# Mutating a minibinder against a Haladaptatus Tat signal sequence

The target is a Haladaptatus protein, or possibly one domain of it, annotated as a twin-arginine translocation (Tat) pathway signal sequence.

Target sequence: MLSRRDVLTTISACAAGGALAGCSALAAVGGYVEKKQITGTRRQNGGLRDETVVSVELSELADDPVVSVAERWVQRFPDPKRLRISETFDDRLRDEYESLGYVVGVCSPDWSSGSDSVGCYTAPTGRDDFNRAQVGDRVRASYSNSKIRIRSNEGTWDASSRKKRT

Starting minibinder, 73 residues: NPPIKDEKIKKKVLEKALKILKAIVKELESEGKEVELEPLDKMLEDDEPGYYYGYFKLIIGEDVYYMTMRVKV

The site centers on the target strand from V66 to A70, with its flanking loop and helix and the nearby strand residues R49 and T52. The binder's fourth strand pairs with it through backbone hydrogen bonds, while its first helix meets the loop at target L61 and A62.

All structures and binding outcomes here are computed rather than measured. Each candidate is built from and compared with the template, the best design so far.

## 1. Y53F

Problem. Binder Y53, in the third strand, has no steady target contact. Should Y53F be a priority when choosing binders to make?

Solution. There is no particular reason to favor it, as predicted binding is about the same. F53 only grazes target K81, so the lost hydroxyl probably contributes little here. The template stays.

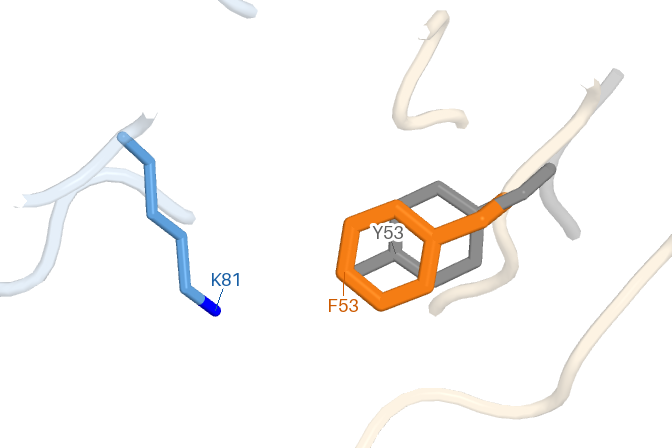
Y53F beside target K81, with the old side chain gray, the new one orange and the target blue. Only one of the repeated predictions is pictured each time, with dashes for its possible hydrogen bonds; the description keeps to bonds found in a majority of the models.

## 2. I24F and V64E

Problem. Binder I24, in the first helix, brushes target V66. Binder V64, in the fourth strand, rests against target E71 and pairs with its backbone. Do I24F and V64E together reduce binding?

Solution. Yes, predicted binding falls, and the template stays. The candidate has no reliable modelled placement. A bulky ring might crowd the interface, or the new carboxylate might repel target E71, but neither mutation is tested alone.

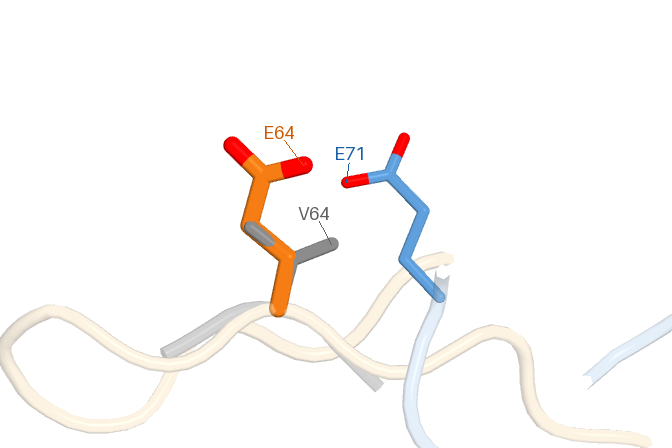
V64E near target E71, with the candidate laid onto the template's pose.

## 3. V64N

Problem. Binder V64 meets target E71 through both packing and a backbone hydrogen bond. Does V64N make a better or a worse binder?

Solution. Neither: it is predicted to be comparable, and the template stays. N64 keeps both contacts and adds a hydrogen bond to target E71. The cost of pulling a polar group out of water may offset that bond.

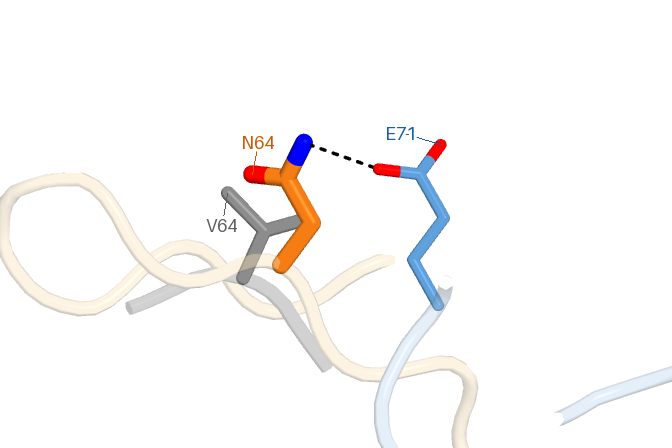
V64N beside target E71.

## 4. D63Y and R70D

Problem. At opposite ends of the fourth strand, binder D63 forms a salt bridge with target R49, and binder R70 forms one with target D64 while lying near target K81. Statement: D63Y with R70D would impair recognition. True?

Solution. True, recognition is predicted to suffer, and the template stays. No dependable pose emerges. Both charge pairings are removed, and binder D70 could repel target D64, though each mutation's share is unknown.

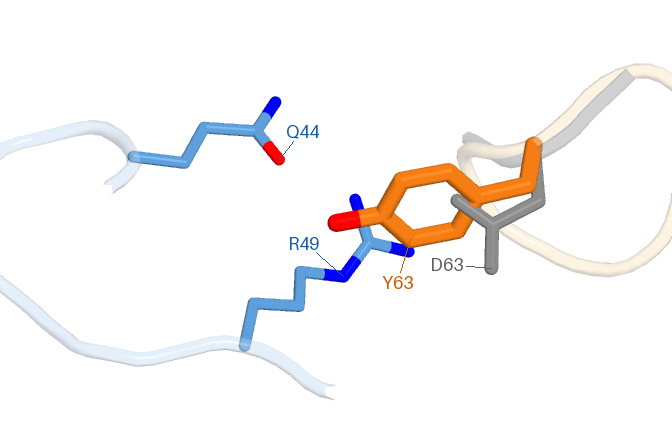
D63Y near target Q44 and R49, with the candidate laid onto the template's pose.

## 5. Y65W

Problem. Binder Y65, in the fourth strand, lies against target T52, V69 and A70. How would Y65W change the interaction?

Solution. The prediction shows little change, so the template stays. W65 keeps those contacts and reaches target S68, while the binder shifts and its Y53 settles against target K81. This surface seems to accept either aromatic ring without rewarding the larger one.

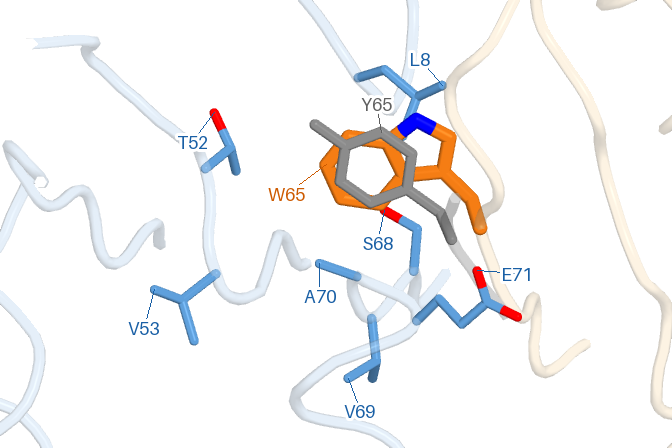
Y65W among target residues including T52, S68, V69 and A70.

## 6. I20F

Problem. Binder I20, in the first helix, sits against target L61 and A62. Does I20F deserve priority?

Solution. No, predicted binding falls, and the template stays. The candidate cannot be placed with confidence. The larger, rigid ring may fit poorly between binder helix and target loop, but that is an inference.

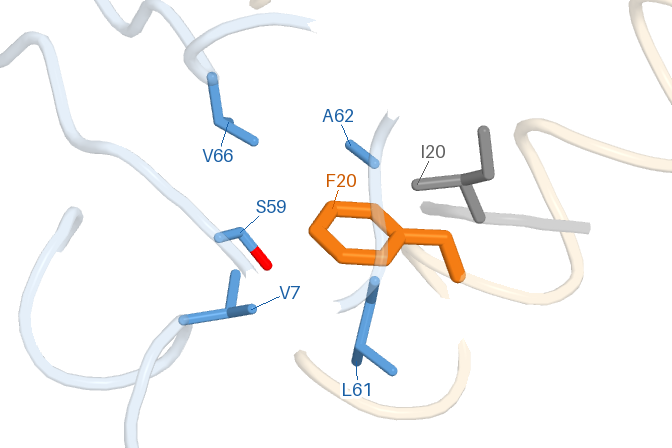
I20F with target V7, S59, L61, A62 and V66.

## 7. I20P and M69Q

Problem. Binder I20 touches target L61 and A62, and binder M69, in the fourth strand, leans on target V66. Do I20P and M69Q together reduce binding?

Solution. No, predicted binding rises greatly, and this candidate becomes the template. In a shifted pose, P20 still touches target L61 and A62, while Q69 hydrogen-bonds to the backbone of target D64. An amide suits a loop's exposed backbone, and compact proline, despite usually disrupting helices, may let this helix settle differently. Neither mutation can be credited alone.

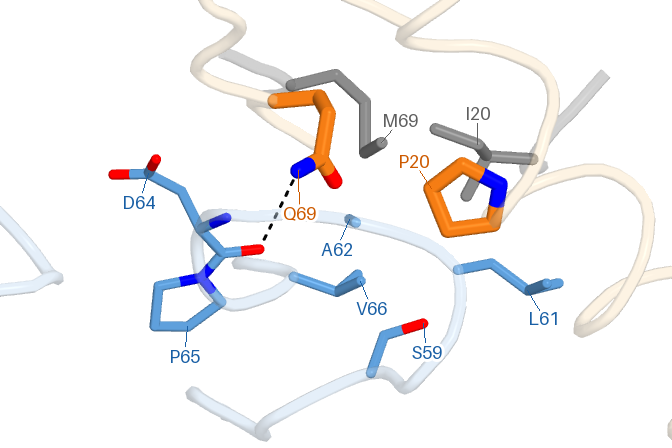
I20P and M69Q with target S59, L61, A62, D64, P65 and V66.

## 8. K19L and R70K

Problem. Binder K19, in the first helix, grazes target L61. Binder R70 forms a salt bridge with target D64, close to the like charge of target K81. Do K19L and R70K yield a better or a worse binder?

Solution. A worse one, by prediction, so the template stays. L19 still only grazes target L61, and binder P20 gains contact with target V66. K70 touches target D64 but loses the salt bridge, along with the close approach to target K81. Arginine's longer, forked side chain may pair better with this carboxylate, although K19L could also contribute.

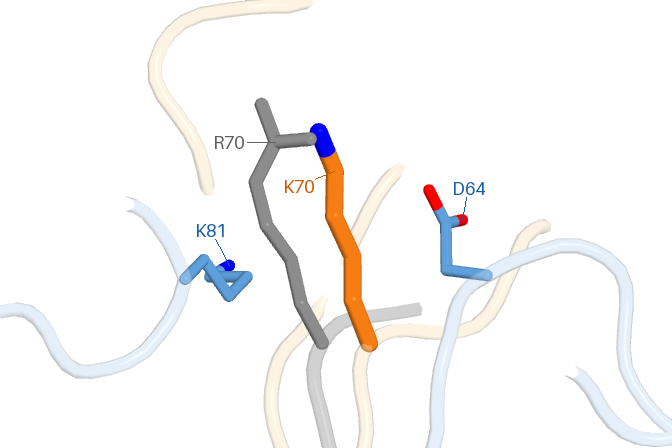
R70K with target D64 and K81.

## 9. M67Y

Problem. Binder M67, midway along the fourth strand, rests on target S68. Statement: M67Y would impair recognition. True?

Solution. True, and the predicted loss is large, so the template stays. There is no trustworthy pose to inspect. Flexible methionine plausibly fits a space beside the paired strands that a rigid ring cannot.

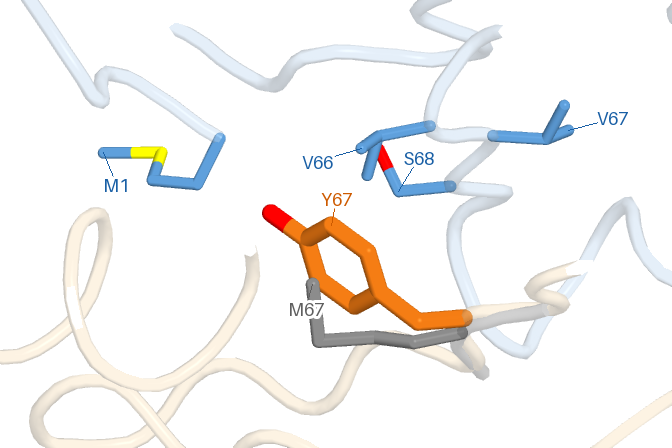
M67Y with target M1, V66, V67 and S68.

## 10. T68I

Problem. Binder T68, in the fourth strand, makes a backbone hydrogen bond with target V67. How would T68I change the interaction?

Solution. It is predicted to strengthen it greatly, and the candidate becomes the template. I68 keeps the backbone bond and now packs against target V67. The pose shifts, and binder loop residue D46 gains a salt bridge with target K81. Isoleucine retains threonine's strand-favoring beta branch while replacing the hydroxyl with hydrocarbon, which probably suits this nonpolar neighbor.

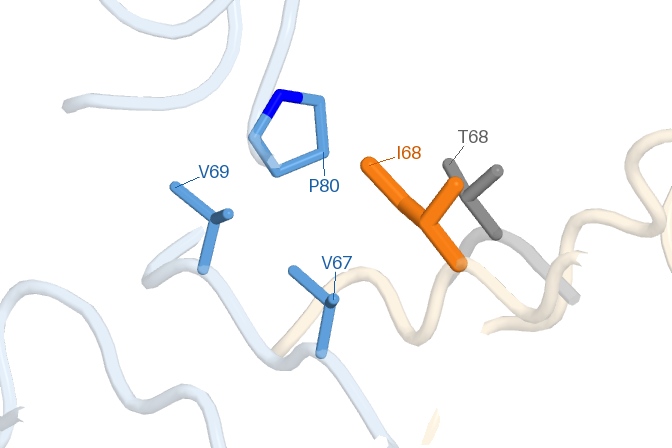
T68I with target V67, V69 and P80.

## 11. I24A

Problem. In this template, binder helix residue I24 rests against target V66. Should I24A be prioritized?

Solution. Not particularly: predicted binding holds, and the template stays. A24 has no steady target contact, but binder L21 now reaches target V66 and may compensate.

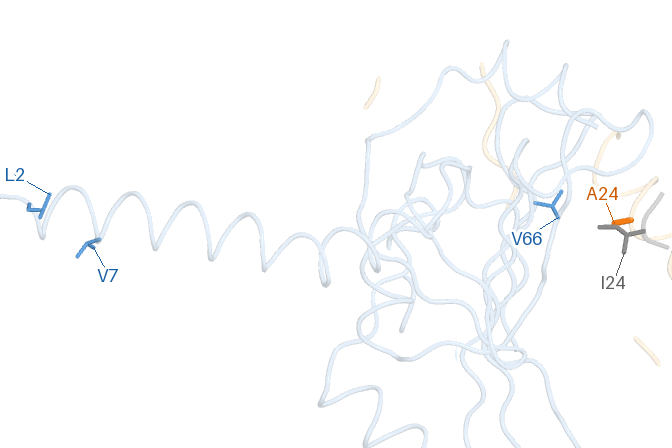
I24A with target L2, V7 and V66.

## 12. Q69Y

Problem. Binder Q69 now hydrogen-bonds to the backbone of target D64 and P65 and touches target V66. Does Q69Y reduce binding?

Solution. Yes, predicted binding drops sharply, and the template stays. The candidate's placement is uncertain. Tyrosine probably cannot reproduce the amide's bonds, and it may crowd a space that accommodates the slimmer glutamine or methionine.

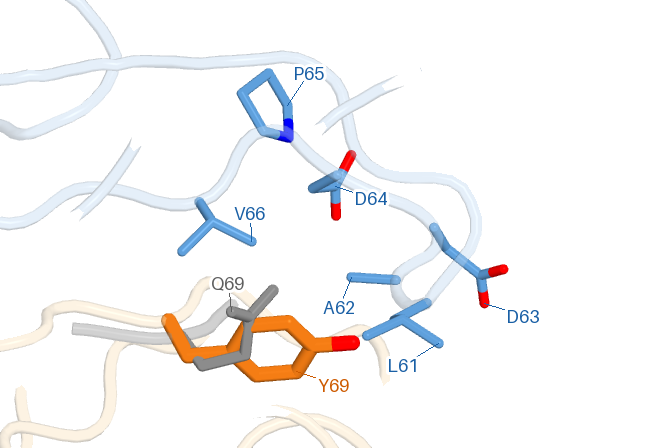
Q69Y beside the target segment from L61 to V66.

## 13. E62V

Problem. Binder E62, in the loop before the fourth strand, makes no lasting target contact. Does E62V give a better or a worse binder?

Solution. Neither: the two are comparable in the prediction, and the template stays. V62 merely brushes target R49, suggesting that this position is too peripheral to matter much.

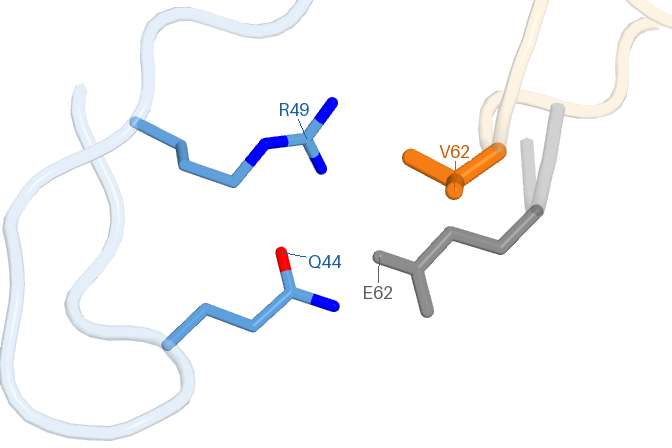
E62V near target Q44 and R49.

## 14. Y66V

Problem. Binder Y66, in the fourth strand, pairs with the backbone of target V69 and lies against target helix residues E71 and V74. Statement: Y66V would impair recognition. True?

Solution. Not true: recognition is predicted to improve, and the candidate becomes the template. Binder V66 keeps the same partners, so contacts alone do not explain the gain. Valine's preference for strands may steady the backbone pairing.

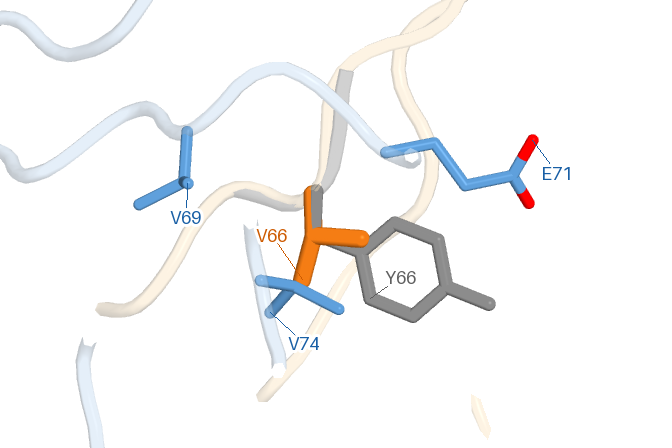
Y66V with target V69, E71 and V74.

## 15. D63N

Problem. Binder D63 forms a salt bridge with target R49. How would D63N change the interaction?

Solution. It is expected to change little, and the template stays. N63 trades the salt bridge for a hydrogen bond to the backbone of target D50. Binder E62 also gains a hydrogen bond to target N45, as does binder Y65 to the backbone of target T52. These may make up for the lost charge pair.

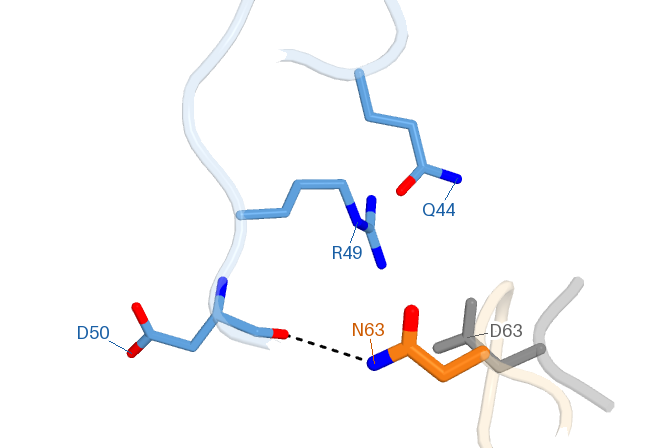
D63N with target Q44, R49 and D50.

## 16. I68L

Problem. Binder I68 pairs with the backbone of target V67 and nestles against target V67 and P80. Is I68L worth prioritizing?

Solution. No, predicted binding falls steeply, and the template stays. L68 keeps those contacts, but others change. Binder P20 loses target V66, binder Y65 loses target T52, and binder Q69 loses its bond to target D64. Binder I24 gains target L61, while binder D46 and D47 approach the like charge of target D79. Moving the side-chain branch outward may disturb how the whole binder seats.

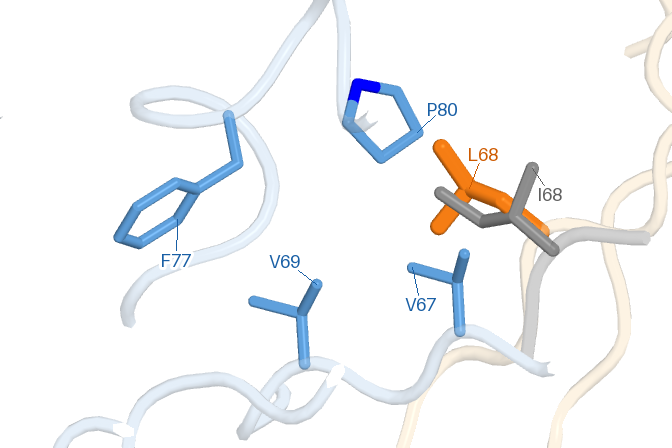
I68L with target V67, V69, F77 and P80.

## What this target wants

The best design is candidate 14, which carries I20P, Y66V, T68I and M69Q and is predicted to bind far better than the start.

Final sequence: NPPIKDEKIKKKVLEKALKPLKAIVKELESEGKEVELEPLDKMLEDDEPGYYYGYFKLIIGEDVYVMIQRVKV

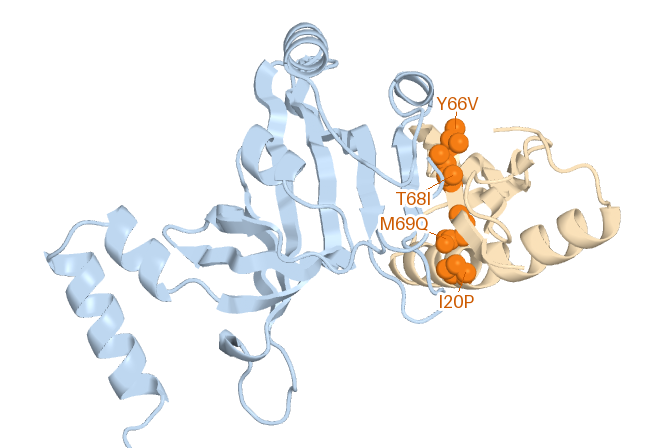
The final complex, with the target pale blue, the binder pale orange and side chains that differ from the start as orange spheres.

The predictions favor a binder strand whose positions 64, 66 and 68 pair with the backbone of target E71, V69 and V67, respectively. Nonpolar, beta-branched side chains do best at the latter two: valine at 66, and isoleucine at 68 against target V67 and P80. Alongside them, the favored binder has an aromatic ring at 65 and flexible methionine at 67.

Facing the target loop, the predictions favor binder P20 and Q69 as a pair, with the amide bonding to target backbone. The best design also keeps binder R70 paired with target D64, and places binder D46 and D47 in salt bridges with target K81.

The binder tolerates I24A, Y53F, E62V, D63N, V64N and Y65W without predicted gain. The predictions argue against aromatic rings at binder positions 20, 67 and 69, and against leucine at 68. Replacing binder R70 and combining I24F with V64E also look unfavorable, though that evidence comes only from paired mutations.